The target is ribosomal RNA small subunit methyltransferase G: MKDVIISELKQKYGEEMTAKMFAYMGKILAANEHINLTAVREEDEFLEKHILDSLTCNDCDEFKAAEVVVDMGTGGGFPGIPLAITNPDKKFVLADSLNKRLKIIEQFAAELCIDNIELLHIRAEDMGQNPAYREKADICVSRAVASLDVLSELCLPLVRKGGYFISYKGDGAEDEFDVAKRAISILGGKLDRIEKPSLKNAYISGHCLLLVKKVAHTPKRFPRKAGAAKKSPIR

Starting nanobody, numbered sequentially along the chain: QLQLVESGGGLVQAGGSMRLSCAASRNILGVTMGWHRQAPGKQRELVAKIKFGKTDYADSVKGRFTISRDNTKNTVYLQMNSLKVEDTAVYYCAAEAGLRDDLYWGQGTQVTVSS

Backbone model:
């Protein structure tokens, strides 16, 4: 399994990009022994759950065309870091509310010469009201654990009209959309499609990408103040 | 809004040293920070830039100036050694931030090097 994955990554991305992703994995796993960055402790699970899953966005034409990408709630740098390594001509802003994790990502990115990223310690609600970021991204990606209606309020305000919010989801994505469709519409979005990447992934069942097109501007009142989306999702 | 406030400028003799500070109003992790300077009647020019651990310097200051940062204080420094009269200028802190790499400037601090 691992040897096949390595061979496929080398064939698709070349040896240099593959080596960077493995080096990043090694740094995260080593740091995880002292600081709980992820529950994932083994290389095979890390490759499938974090590396391969993150890279599925690369096969979307909308993402291929994007120049400026936000990774909302990047956590340990996923999907942002694998996407930044494999797309050196795109700019990535990796946003998270936990400064300690961003400092670790900053150190590893400097060591690996990943130069196309900005690391932003900010709450999503503050970012979405900040003129430097509001409706400036071609694409916002998120693998954050939250319901789609909440993520849409946090992410759609960052996306320019004509761009996309791409949500990494698993089983139940269609049901989540049914719950969130009113919120998405109010926020200026419209579901374009649910993409199911071809995959042999032993650790993630039902992986998909929800592509929400930004078809209108988000009303100025959104995103609401910190905590409001989670406490009282738009329904 | 990213706001930048410089301090540490003043009068210094040629051959002396001076340290400039730039305090940012928010976290600057991953933000490209730099120092520029503008002498009277001249265009503003890049002096030093720092992104992650990588630094870049104008040829005229290499070996004499050092840019650094303290992320716990959201502050960037310019250590200026072996100062020359030609280093006399208003020094501006700069940040390249946001999705379109917008430039943010401080108000500047005067550095005057006397012979």

Every structure and outcome here is a computed prediction, and nothing has been measured.

How does the swap V31I, in the binder's CDR1, compare with the starting design?

Prediction: It ranks about the same. Like valine, isoleucine rests against target Glu118, and its extra carbon finds no new partner. Binder Arg26 gains a hydrogen bond to the target's Leu119 backbone, but the starting design remains the incumbent.

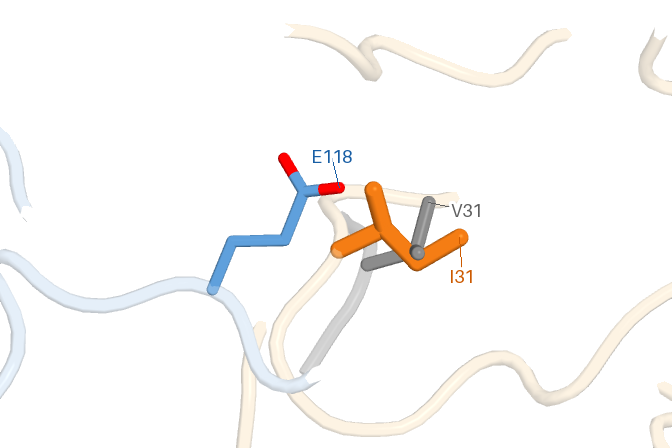
V31I beside target Glu118, with the old side chain gray, the new one orange and target residues blue. The close-ups each come from a single predicted structure, whose polar contacts are dashed; the text follows the consensus of the predictions, so the two can differ.

What does K54R in CDR2 do?

Prediction: The variant ranks higher and becomes the incumbent. Arginine keeps lysine's salt bridge to target Asp115, though not its packing there. Elsewhere, binder Leu29 gains packing against target Leu119, while binder Asp101 loses its packing against target Lys91. These small shifts do not clearly explain the gain.

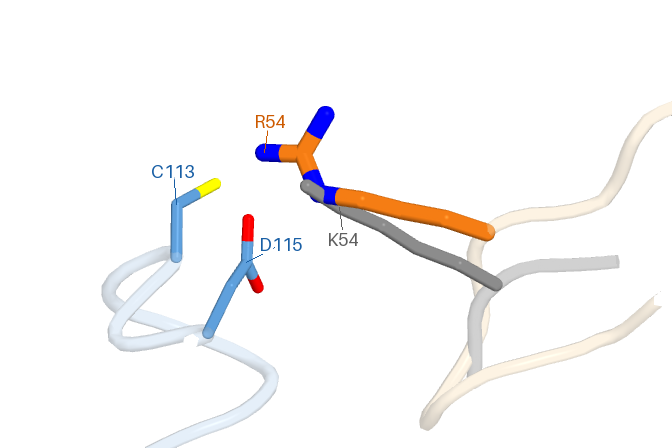
K54R with target Cys113 and Asp115.

What happens when L29Y in CDR1, G53R in CDR2 and D101N in CDR3 come together?

Prediction: This variant ranks higher, and all three swaps carry forward. Binder Tyr29 keeps leucine's contacts with target Leu102, Glu106 and Leu119, adding packing against Asn99 and Lys103 and a hydrogen bond to Asn99. Binder Arg53 reaches target Ala110, where glycine had no steady partner. Binder Asn101 trades a salt bridge with target Lys91 for a hydrogen bond and removes a negative charge near target Glu118. Fuller packing and less repulsion may both help.

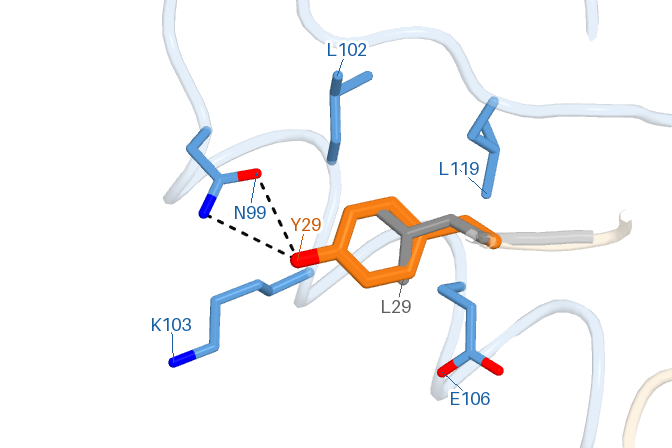
L29Y among target Asn99, Leu102, Lys103, Glu106 and Leu119.

How do Y29R and T32L in CDR1 fare alongside N101G in CDR3?

Prediction: Together they rank far lower. Binder Arg29 forms a salt bridge with target Glu106, but brings positive charge near Lys103 and gives up tyrosine's packing against Asn99 and Leu102. Binder Gly101 loses the hydrogen bond to target Lys91, while binder position 32 has no steady contact before or after. Binder Asn27 also loses hydrogen bonds to the target backbone. No single swap can be blamed.

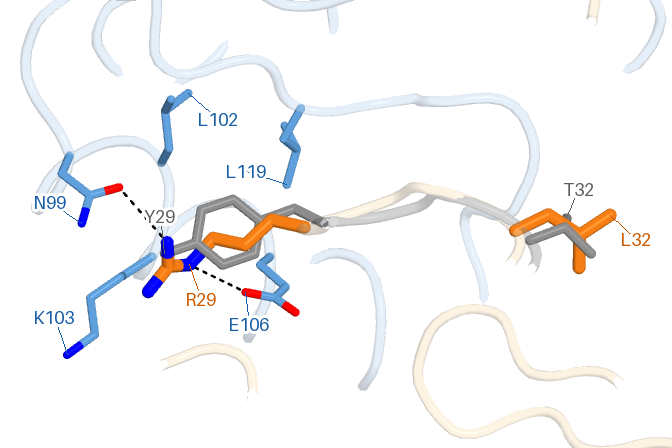
Y29R and T32L, with target Asn99, Leu102, Lys103, Glu106 and Leu119.

Where does a variant with F52N in CDR2 and R100Y in CDR3 land?

Prediction: It ranks higher and takes over as incumbent. Binder Phe52 lay against target Glu106, Ala109, Ala110, Asp115 and Ile117, whereas Asn52 simply hydrogen-bonds to Asp115. Binder Tyr29 now covers much of the vacated patch and hydrogen-bonds to the backbone of target Ala109, Ala110 and Ile114.

Binder Tyr100 keeps arginine's hydrogen bond to the target's Lys136 backbone and packs against Val68 and Lys136. The salt bridge to target Asp138 goes, but so does the like-charge approach to target Arg160. Either swap, or both, could account for the gain.

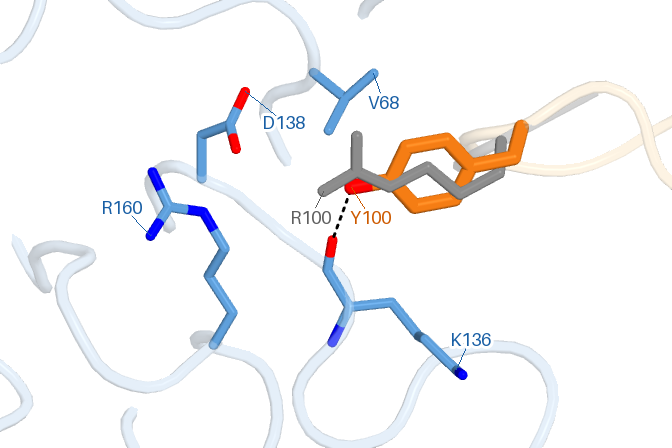
R100Y with target Val68, Lys136, Asp138 and Arg160.

What is the effect of G98N in CDR3?

Prediction: The variant ranks far lower, and no reliable bound arrangement emerges. In the incumbent, the backbone of binder Gly98 hydrogen-bonds to target Lys91 and Glu118. That close approach probably depends on glycine's small size or its unusual freedom of backbone angles.

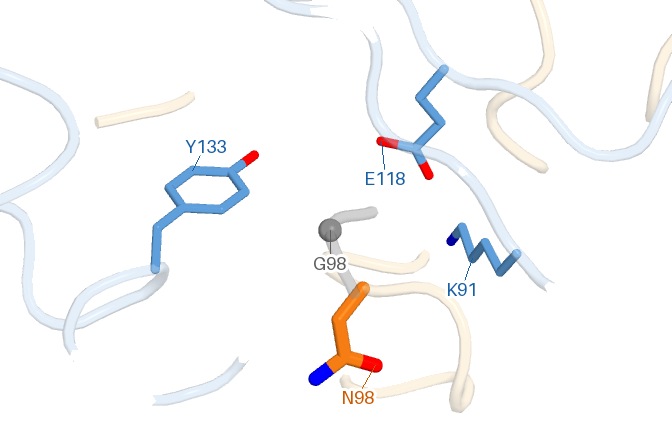
G98N laid onto the earlier design's pose, with target Lys91, Glu118 and Tyr133.

How does pairing G30A in CDR1 with L99F in CDR3 turn out?

Prediction: The pair ranks far lower. Binder Gly30 only grazes target Ile117 and Glu118, while Ala30 leans on Asp115. Binder Phe99 meets the same target residues as leucine: Val68, Val70, Val93, Tyr133, Lys136 and Ala137. Binder Arg26 loses its hydrogen bond to the target's Leu119 backbone. The ring may crowd this largely nonpolar pocket, or alanine may distort CDR1, but the contacts do not settle which.

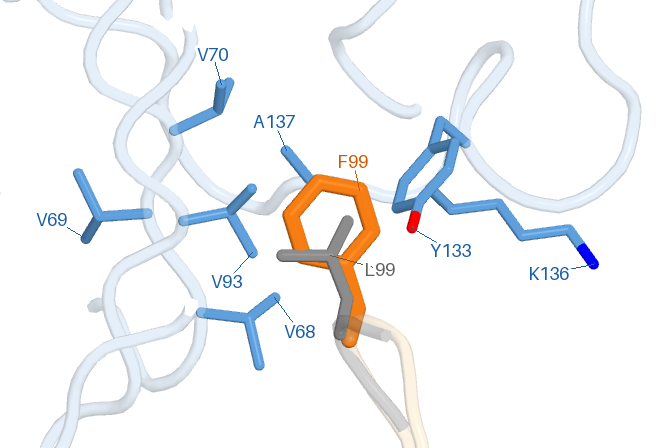
L99F among target Val68, Val70, Val93, Tyr133, Lys136 and Ala137.

What follows from Y29W in CDR1 plus A97T in CDR3?

Prediction: This variant ranks far lower than the incumbent. Binder Trp29 covers the same patch as tyrosine but lacks its hydrogen bonds to the backbone of target Ala109, Ala110 and Ile114. Binder Thr97 hydrogen-bonds to target Glu118, which alanine only brushed, while binder Arg26 loses its bonds to target Leu119 and Tyr133. The missing tyrosine hydroxyl is a plausible cause, though the swaps are not separated.

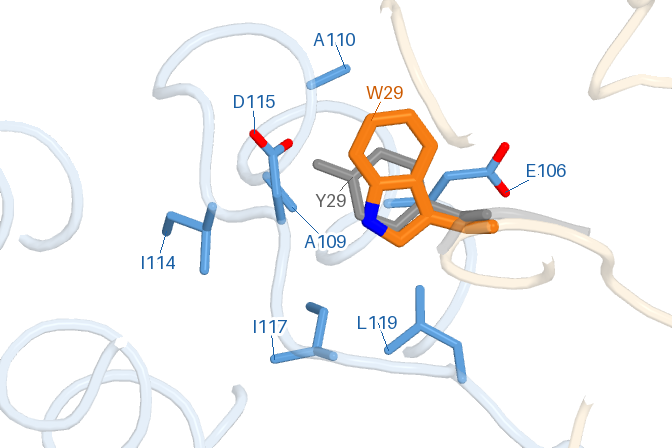
Y29W with target Glu106, Ala109, Ala110, Ile114, Ile117 and Leu119.

And Y29T in CDR1 on its own?

Prediction: Threonine ranks far lower. It hydrogen-bonds to target Glu106 and pairs backbone to backbone with Leu119, but loses tyrosine's contacts with Ala109, Ala110, Ile114 and Ile117. Binder Asn27 and Asn52 also lose their hydrogen bonds to target Glu106 and Asp115, respectively. A hydroxyl on so short a side chain apparently cannot stand in for one at the end of a ring.

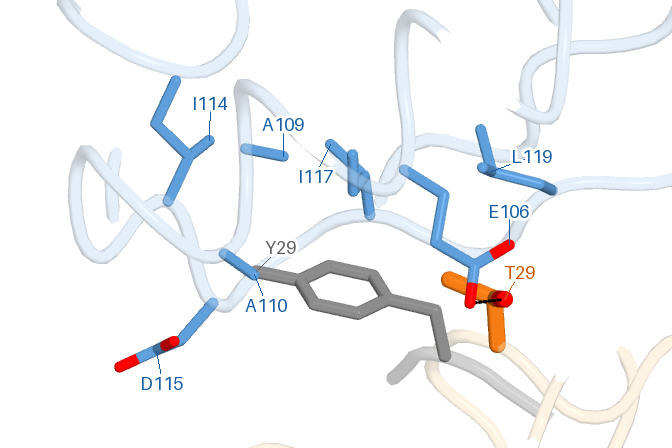
Y29T with target Glu106, Ala109, Ala110, Ile114, Ile117 and Leu119.

What if N52F in CDR2 and Y100R in CDR3 restore the starting residues, with N101G added in CDR3?

Prediction: The combination ranks lower. Binder Phe52 reclaims the patch around target Ala109 and Ala110, and binder Tyr29 turns back toward target Asn99 and Leu102, suggesting that the two rings compete for one site. Binder Arg100 and Gly101 make only glancing contact with target Lys136 and Lys91, respectively, losing the hydrogen bonds there. Changes in either loop could explain the drop.

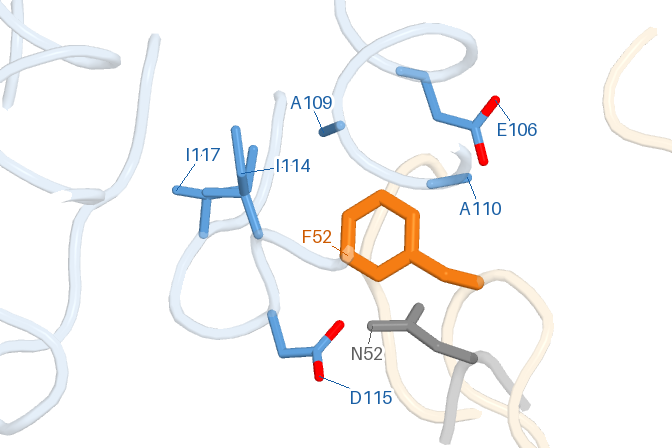
N52F with target Glu106, Ala109, Ala110, Ile114, Asp115 and Ile117.

How does Y29L, a return to the starting CDR1 residue, compare?

Prediction: Leucine ranks far lower. It settles against target Leu102, Lys103, Glu106 and Leu119, leaving tyrosine's packing and hydrogen bonds around Ala109 and Ala110 unreplaced. Binder Lys51 and Arg54 pick up polar contacts with target Asp115 as binder Asn52 loses its own. This lone swap suggests that nonpolar bulk at binder position 29 is not enough in the incumbent.

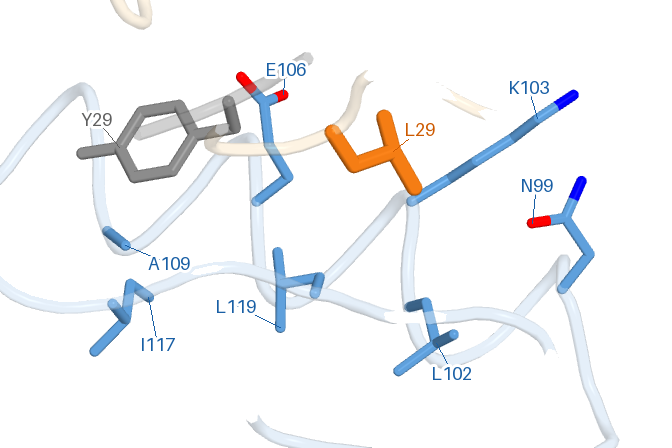
Y29L with target Leu102, Lys103, Glu106, Ala109, Ile117 and Leu119.

What comes of N52D in CDR2 with Y100S in CDR3?

Prediction: The result ranks lower. Binder Asp52 still touches target Asp115, but two neighbouring negative charges replace the hydrogen bond. Binder Ser100 scarcely reaches target Lys136, losing tyrosine's hydrogen bond there and its packing against Val68. Binder Arg26 and framework Asn71 lose hydrogen bonds too. Repulsion and lost packing may each contribute.

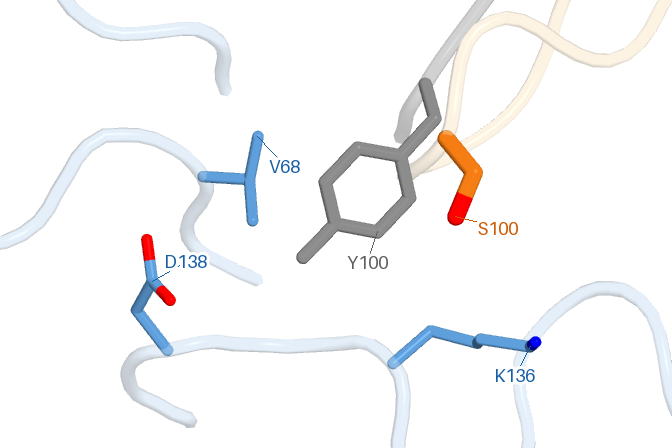
Y100S with target Val68, Lys136 and Asp138.

How does Y29W in CDR1 do when joined by L99V in CDR3?

Prediction: This pairing ranks far lower and cannot be placed on the target with confidence. Tryptophan lacks the hydroxyl that probably ties binder Tyr29 to the target backbone, and valine may be too short for leucine's pocket around target Val70 and Val93. Without a dependable structure, both explanations are tentative.

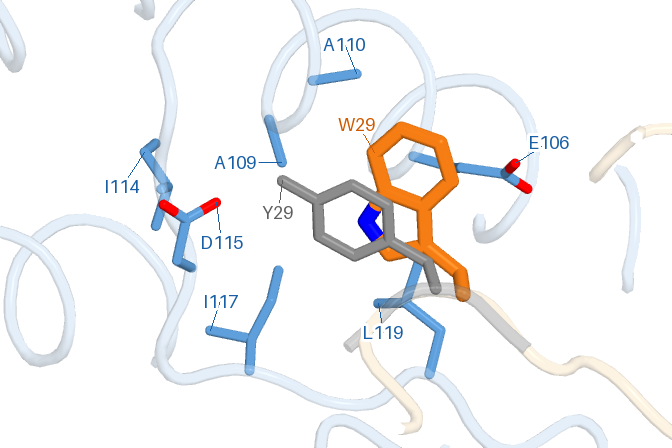
Y29W laid onto the earlier design's pose, with target Glu106, Ala109, Ala110, Ile114, Ile117 and Leu119.

What about Y29R and G30Y in CDR1, combined with A97R in CDR3?

Prediction: The variant ranks far lower, with no trustworthy model of the complex. It removes the binder's Tyr29 ring from the patch around target Ala109 and Ala110. It also puts large side chains where binder Gly30 and Ala97 only skim target Glu118 and its neighbours. Lost anchoring and crowding are both possible causes.

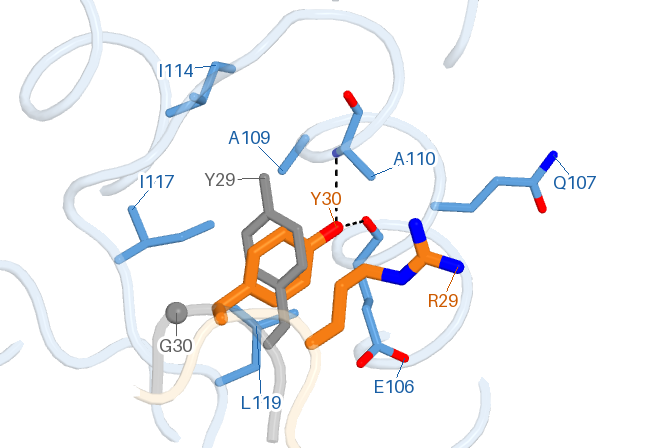
Y29R and G30Y, with target Glu106, Gln107, Ala109, Ala110, Ile114, Ile117 and Leu119.

The best design overall carries L29Y, F52N, G53R, K54R, R100Y and D101N. It ranks far higher than the start, and its interface is predicted with confidence.

Final sequence: QLQLVESGGGLVQAGGSMRLSCAASRNIYGVTMGWHRQAPGKQRELVAKIKNRRTDYADSVKGRFTISRDNTKNTVYLQMNSLKVEDTAVYYCAAEAGLYNDLYWGQGTQVTVSS

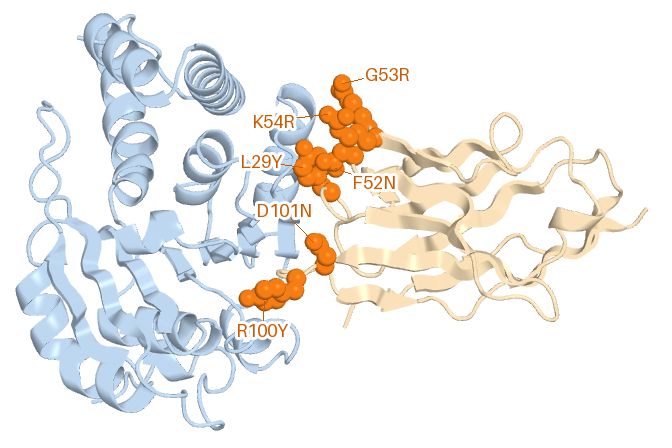
The whole final complex, with the target pale blue, the binder pale orange and side chains that differ from the start as orange spheres.

Against this target, the predictions favor an interface carried mainly by CDR1 and CDR3. Binder position 29 does best with tyrosine, which packs against target Glu106, Ala109, Ala110, Ile117 and Leu119 while hydrogen-bonding to the nearby backbone. A small, neutral, polar Asn52 on the binder appears to leave it room and bonds to target Asp115. Binder Arg26 supplies a salt bridge to target Glu118, and binder Asn27 and Asn71 hydrogen-bond to target Glu106. The binder's Arg53 and Arg54 are retained but make no steady contact in the final model.

In CDR3, the favored binder residues are Gly98 for backbone bonds to target Lys91 and Glu118, Leu99 for the valine-lined pocket, aromatic Tyr100 against target Val68 and Lys136, and neutral Asn101 beside target Lys91.

The clearest things to avoid are threonine or leucine at binder position 29 and asparagine at 98. Evidence from combined swaps alone also argues against tryptophan or arginine at 29, enlarging Gly30 or Ala97, a negative charge or second ring at 52, resizing Leu99, and trimming the side chains at 100 and 101.